Engineer: The target is a DUF4402 domain-containing protein from Sphingomonas, possibly just one domain of it.

Its sequence is: MVRLGSTLMLLAAAALIPGGGPAAAPVAASPKAAAQAQLVRPLTLTRIADMDFAALGVTTGGTATINPFNGTMSLSGGLVALGGTVSPARYAGAATKNGMVNIRVPNQPVLIRRVGGTETLTVGNFTLDGQDKRMMTSYGVFNFAVGARITVPAGTVEGLYTGEIDVTVNYP

The starting binder, an 83-residue minibinder, is: SNREELKELAMEFLEGELSREEFKREAKEVYEEMKRSGEFERDSAYKRLVEALLESENEEEAERYAEIIMNDGIIEIKVKISK

Where does it sit?

Analyst: The binder's only strand, residues 74 to 82, lies between two target strands, making backbone hydrogen bonds with Met51 to Leu56 on one side and Gly159 to Ile165 on the other. Its third and fourth helices cover target Thr59, Val80 and Leu82. All structures and binding outcomes here are computed from models, not measured.

Engineer: What is the likely consequence of changing binder glycine 73 to alanine?

Analyst: Stronger predicted binding. This loop residue, just before the strand, keeps its backbone hydrogen bond with target Val58, and the new methyl group rests against that valine. It plausibly adds hydrophobic contact while restraining a flexible backbone. This variant becomes the template, the best design so far, on which further replacements are made.

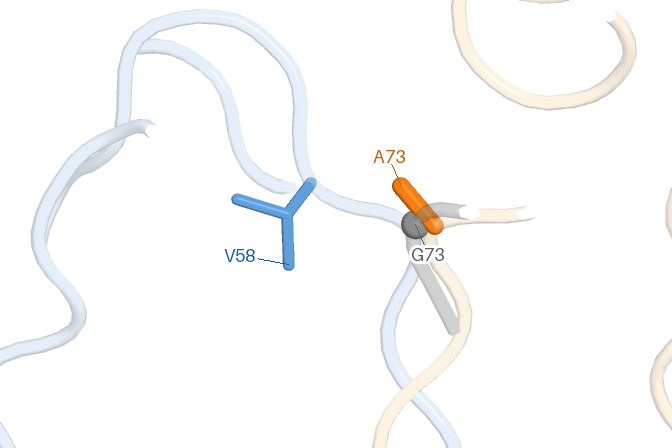
Glycine 73 to alanine beside target Val58, with the old residue in gray, the new side chain in orange and the target in blue. Only one of the repeated predictions is pictured each time, with dashes for its possible hydrogen bonds; only those that persist from model to model count as bonds in the text.

Engineer: After lysine 83 to asparagine, how does the binder compare with the template?

Analyst: It is predicted to bind comparably. The terminal lysine only grazes target Leu45, Asp166 and Val167, and asparagine just brushes Val167, so there seems little to lose. The template stays.

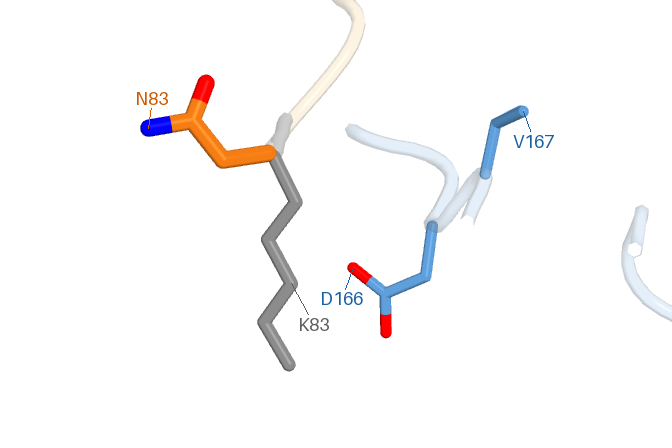
Lysine 83 to asparagine, near target Asp166 and Val167.

Engineer: How would you categorise alanine 73 to lysine with isoleucine 75 to histidine?

Analyst: Strongly affinity-reducing in the prediction, so neither is kept. Binder Ile75 bonds to the backbone of target Leu56 and nestles among Leu56, Val58, Val152, Glu158 and Tyr161. With histidine the pose shifts: it bonds to Val58 and Thr156 instead, while binder Lys73 loses its bond to Val58. A polar ring probably suits this largely hydrophobic pocket poorly, though the lysine may share the blame.

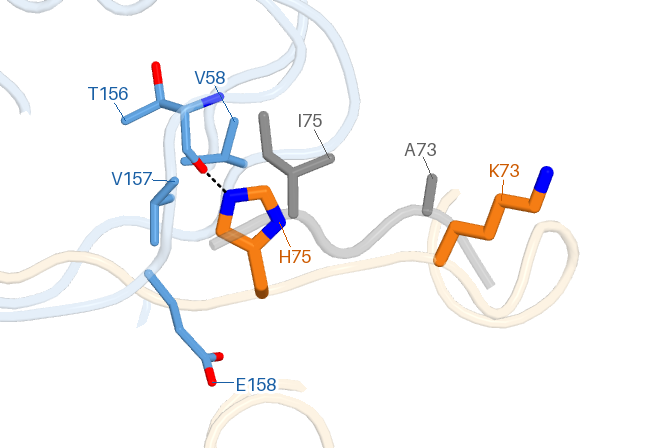
Isoleucine 75 to histidine and alanine 73 to lysine near target Val58, Thr156 and Glu158, with the old binder laid onto the new pose.

Engineer: Would isoleucine 75 to tryptophan with isoleucine 77 to valine be a step backward?

Analyst: Yes, predicted binding worsens greatly, and both are dropped. The variant cannot be placed reliably, so its contacts are unknown. Tryptophan may overfill the pocket at target Val58 and Val152, while valine may fall short of target Phe53, Leu121 and Ile150, which binder Ile77 reaches.

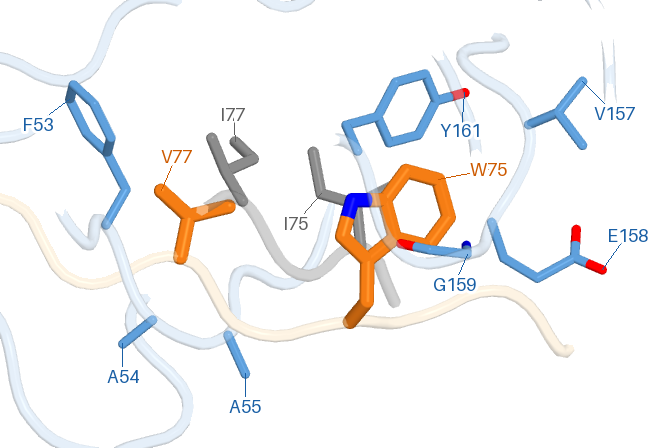
Isoleucine 75 to tryptophan and isoleucine 77 to valine, laid onto the earlier pose near target Phe53, Glu158 and Tyr161.

Engineer: Does arginine 48 to glutamate with lysine 78 to arginine hurt binding?

Analyst: No, predicted binding is essentially unchanged. In the binder's third helix, Glu48 still touches target Leu82 and Gly83 but loses arginine's hydrogen bond to the Leu82 backbone. On the strand, Arg78 trades contact with target Asp50 for a salt bridge to Asp52. The effects may cancel, or both may be small. The template stands.

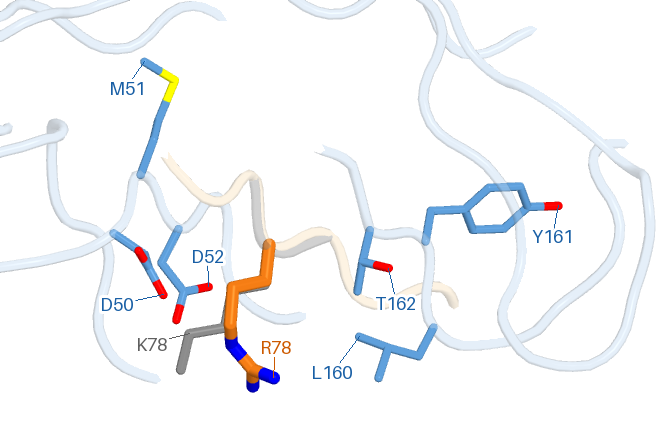
Lysine 78 to arginine, with target Asp50, Asp52 and Tyr161.

Engineer: What do you expect from aspartate 72 to glutamate with alanine 73 to valine?

Analyst: Much weaker predicted binding, so the pair is discarded. Either acid hardly reaches target Glu158, and valine keeps alanine's contacts with target Val58. Binder Ile77 loses touch with target Leu121, but that scarcely explains so large a drop. A branched side chain might strain this loop, though valine's effect is not isolated.

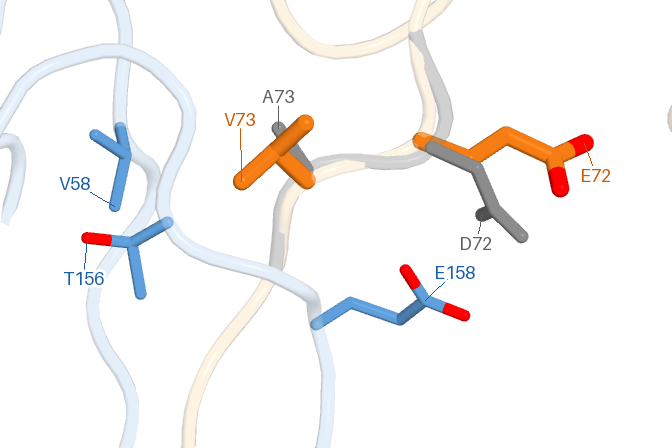
Alanine 73 to valine and aspartate 72 to glutamate, near target Val58, Thr156 and Glu158.

Engineer: With leucine 49 to methionine and glutamate 67 to leucine, how does it compare?

Analyst: It is predicted to bind far worse than the template, and neither is kept. Binder residue 49, in the third helix, still meets target Leu82, and residue 67, in the fourth, still meets target Thr59. The contacts leave the loss unexplained.

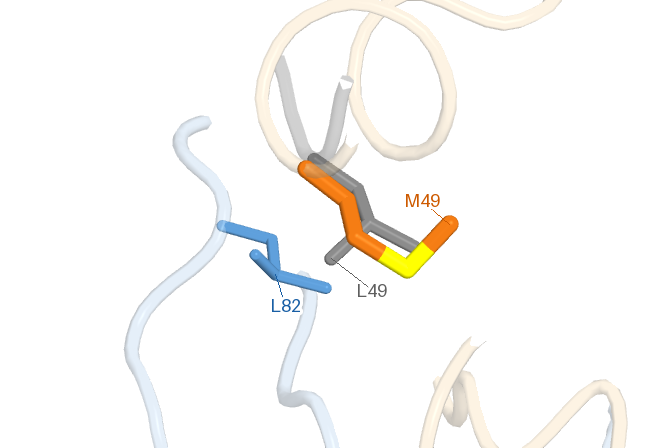
Leucine 49 to methionine, against target Leu82.

Engineer: Which category fits isoleucine 74 to alanine with lysine 80 to arginine?

Analyst: Affinity-neutral, as modelled. Binder Ala74 gives up contact with target Leu82, while binder Arg80 adds contact with target Glu164 and the like-charged Arg47. Elsewhere, binder Arg3 gains a salt bridge to target Glu158 and some helix contacts disappear. Both replaced residues keep their backbone bonds, which may matter more here than their side chains. The template is unchanged.

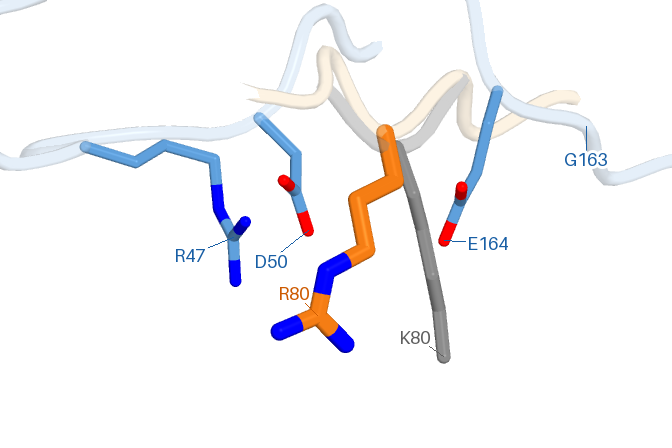
Lysine 80 to arginine, among target Arg47, Asp50 and Glu164.

Engineer: Is leucine 49 to proline a step backward?

Analyst: Yes, a large one in the prediction, and it is rejected. Leucine leans on target Leu82, whereas the proline variant has no dependable modelled position. Proline lacks the amide hydrogen that helical bonding needs, so it probably distorts the binder's third helix.

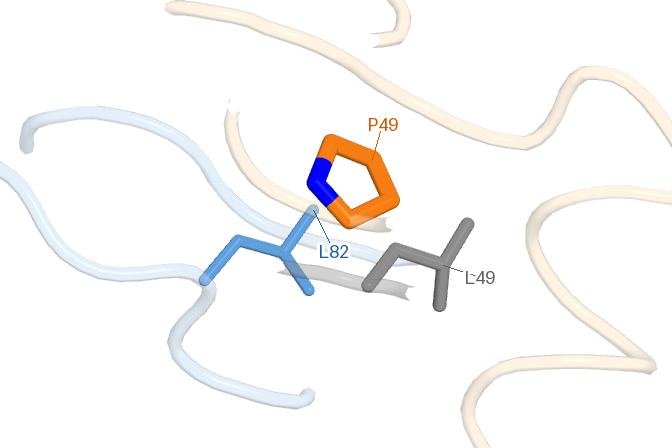
Leucine 49 to proline, beside target Leu82.

Engineer: Does glutamate 67 to aspartate harm binding?

Analyst: No, it is expected to stay about the same. The shorter acid keeps both the charge and the contact with target Thr59, so the extra length appears unnecessary. The template retains glutamate.

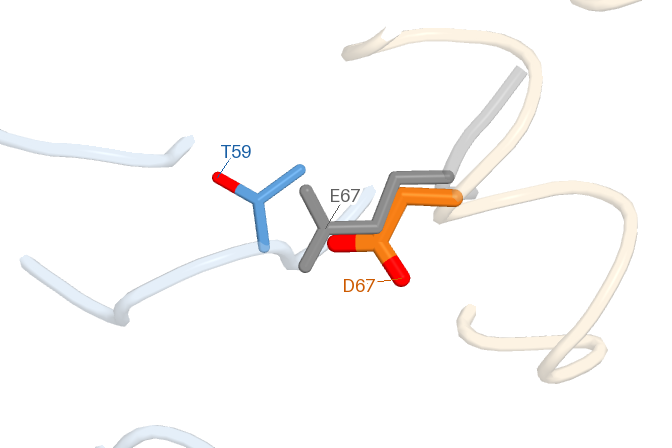
Glutamate 67 to aspartate, beside target Thr59.

Engineer: What follows from alanine 45 to methionine with tyrosine 65 to leucine?

Analyst: Much weaker predicted engagement, so both are set aside. Binder Ala45, in the third helix, sits at the edge of contact with target Ala55 and Leu82, and binder Tyr65, in the fourth, lies against target Val80. No trustworthy arrangement emerges for the variant. Methionine may crowd the interface, or losing the aromatic ring may loosen the helices.

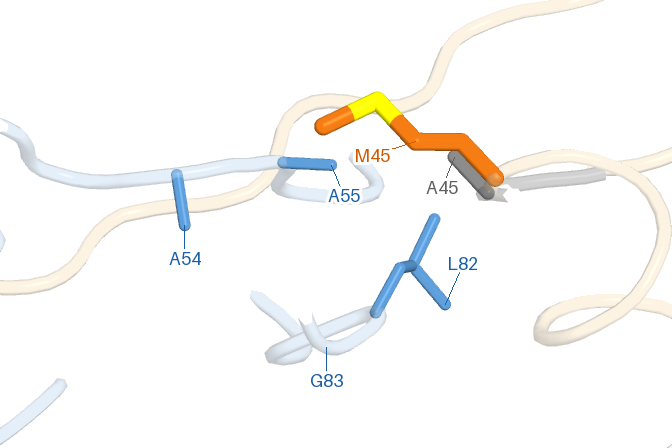
Alanine 45 to methionine, laid onto the earlier pose near target Ala55 and Leu82.

Engineer: How does valine 79 to isoleucine with serine 82 to lysine compare with the template?

Analyst: It is predicted to bind better. Binder Val79 touches target Ile112 and Ile165, and isoleucine also reaches Met51, Phe53, Val123 and Glu164. Binder Lys82 keeps the backbone pairing with target Ile165 and lies against Asp166, but loses serine's other hydrogen bonds. Fuller packing or a positive charge near an acid could help, and this pair cannot separate them. It becomes the template.

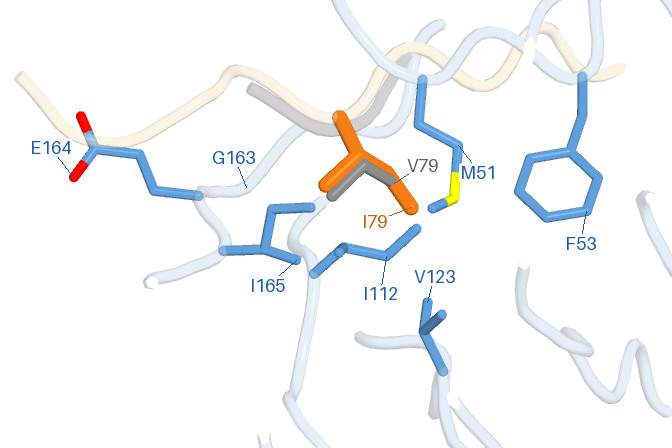
Valine 79 to isoleucine, among target Met51, Phe53, Ile112, Val123 and Ile165.

Engineer: How would you class arginine 48 to methionine with isoleucine 77 to leucine?

Analyst: Strongly affinity-reducing, by prediction, and neither carries forward. Binder Met48 keeps target Leu82 and adds Gly83. Binder Leu77 keeps its backbone bonds, still meets target Phe53 and Ile150, and adds Tyr161, but binder Ile79 loses target Ile112. Leucine's different branching may unsettle the strand's fit, although these modest changes do not clearly account for the drop.

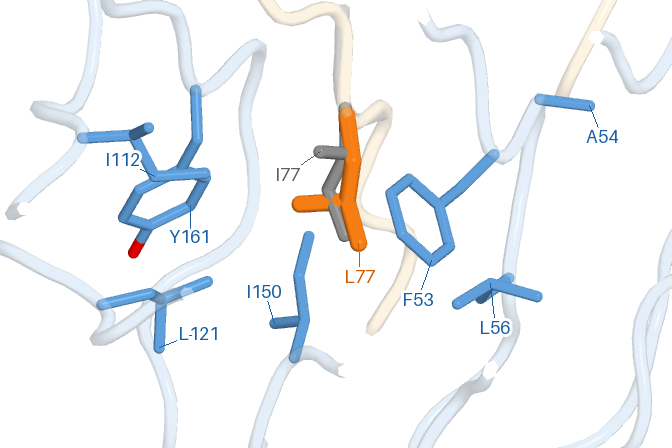
Isoleucine 77 to leucine, with target Phe53, Ile150 and Tyr161.

Engineer: Would arginine 48 to isoleucine with isoleucine 81 to proline set the binder back?

Analyst: No, it is a predicted step forward, and the new template. Binder Ile48 offers target Leu82 a hydrophobic partner. Binder Pro81 stays against target Arg47, Asp50 and Tyr91, but loses Ala49, Ala89 and the backbone hydrogen bond to Asp50. Proline might usefully stiffen the strand's end, but the contacts show no obvious gain, and neither replacement can be credited alone.

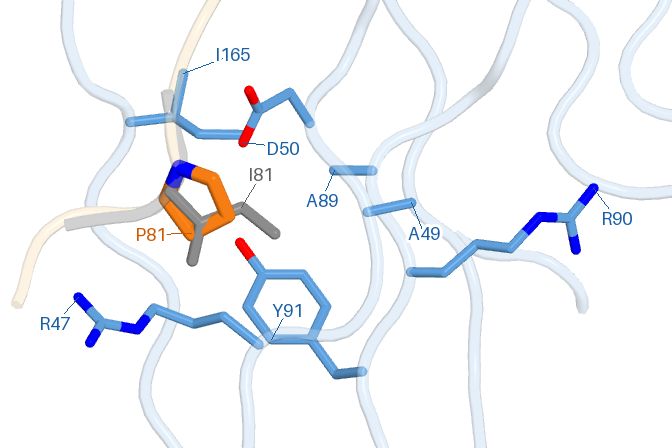
Isoleucine 81 to proline, with target Arg47, Asp50 and Tyr91.

Engineer: On this template, does lysine 83 to asparagine hurt?

Analyst: No, predicted binding hardly moves. The binder's lysine now rests against target Arg47, which asparagine only skims. The terminal side chain again seems to matter little, and lysine stays.

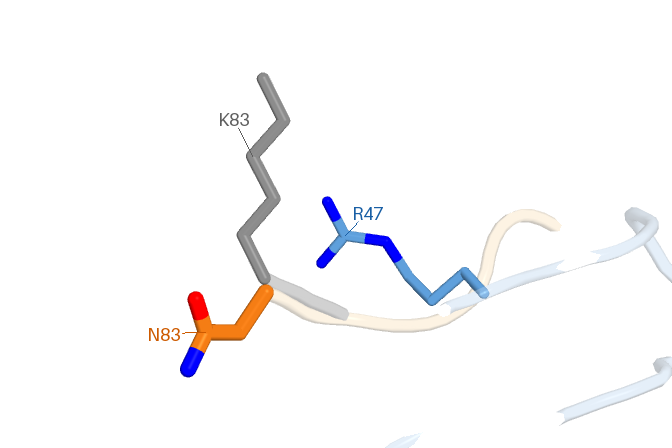
Lysine 83 to asparagine, near target Arg47.

Engineer: What is the consequence of taking isoleucine 79 back to valine?

Analyst: Probably no change in predicted engagement. Valine loses side-chain contact with target Met51, Phe53 and Val123 but keeps Ile112, Glu164 and Ile165, while binder Lys80 gains target Asp50. Isoleucine's extra reach is thus dispensable here, which hints that binder Lys82 contributed to the earlier gain, though the background has changed. The template keeps isoleucine.

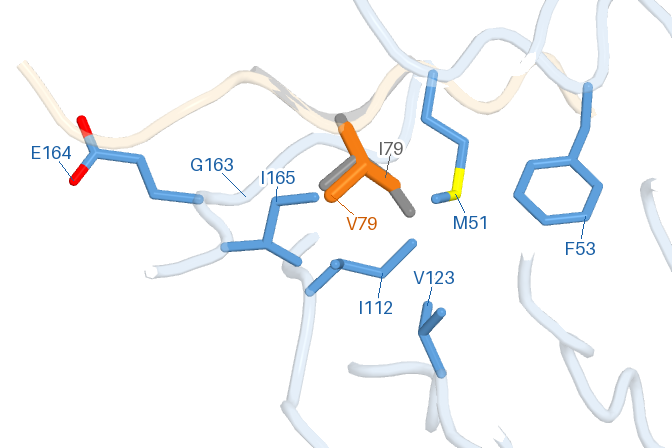
Isoleucine 79 to valine, among target Met51, Phe53, Ile112 and Ile165.

Engineer: After alanine 45 to valine with glutamate 76 to lysine, how does it compare?

Analyst: It is predicted to bind worse, so the template holds. Binder Val45 makes fuller contact with target Ala55 and Leu82. Binder Lys76 keeps glutamate's contacts with target Ala55 and Leu160 and its backbone bonds. No lost contact explains the decline; crowding at 45 or the charge reversal at 76 could be responsible.

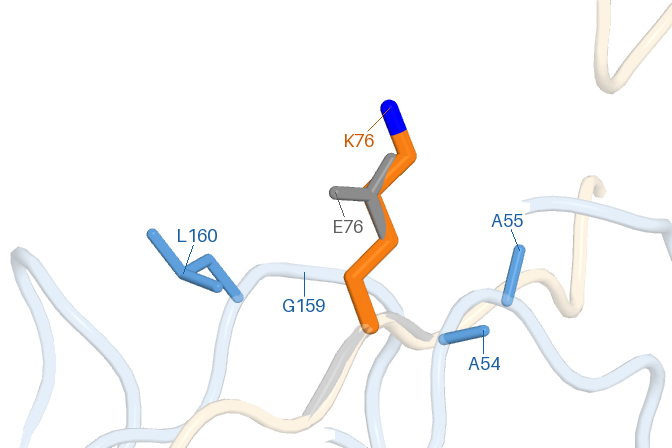
Glutamate 76 to lysine, with target Ala55, Gly159 and Leu160.

Engineer: Which design is best overall?

Analyst: The one combining glycine 73 to alanine, valine 79 to isoleucine, serine 82 to lysine, arginine 48 to isoleucine and isoleucine 81 to proline. It is predicted to bind far better than the starting design, with a confidently modelled interface.

Its sequence is: SNREELKELAMEFLEGELSREEFKREAKEVYEEMKRSGEFERDSAYKILVEALLESENEEEAERYAEIIMNDAIIEIKIKPKK

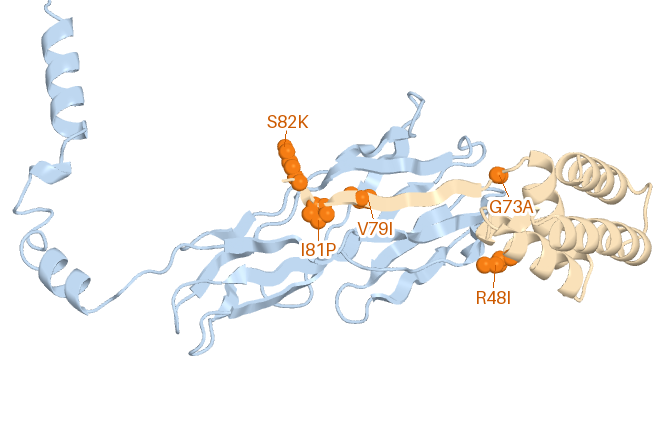
The final complex, with the target in pale blue, the binder in pale orange and side chains that differ from the start as orange spheres.

Engineer: So what does this target want from a binder?

Analyst: The predictions favor a strand that pairs with target strands on both sides and points branched hydrophobic side chains between them. That means isoleucine at binder 75 for the Val58 and Val152 pocket, isoleucine at 77 for Phe53 and Ile150, and isoleucine or valine at 79 for Ile112 and Ile165. Alanine at binder 73, against target Val58, is the one gain traceable to a single replacement.

On the helices, they favor keeping binder Leu49 against target Leu82, Tyr65 and Ile68 against target Val80, and a small residue at 45. Binder Ile48, Pro81 and Lys82 belong to favored pairs, without individual proof. Binder positions 74, 78, 80 and 83 look more tolerant, and either acid serves at 67.

The clearest thing to avoid is proline at binder 49. Larger residues at 45 or 73, and departures from isoleucine at 75 or 77, also accompany weaker predicted binding, though always alongside another replacement.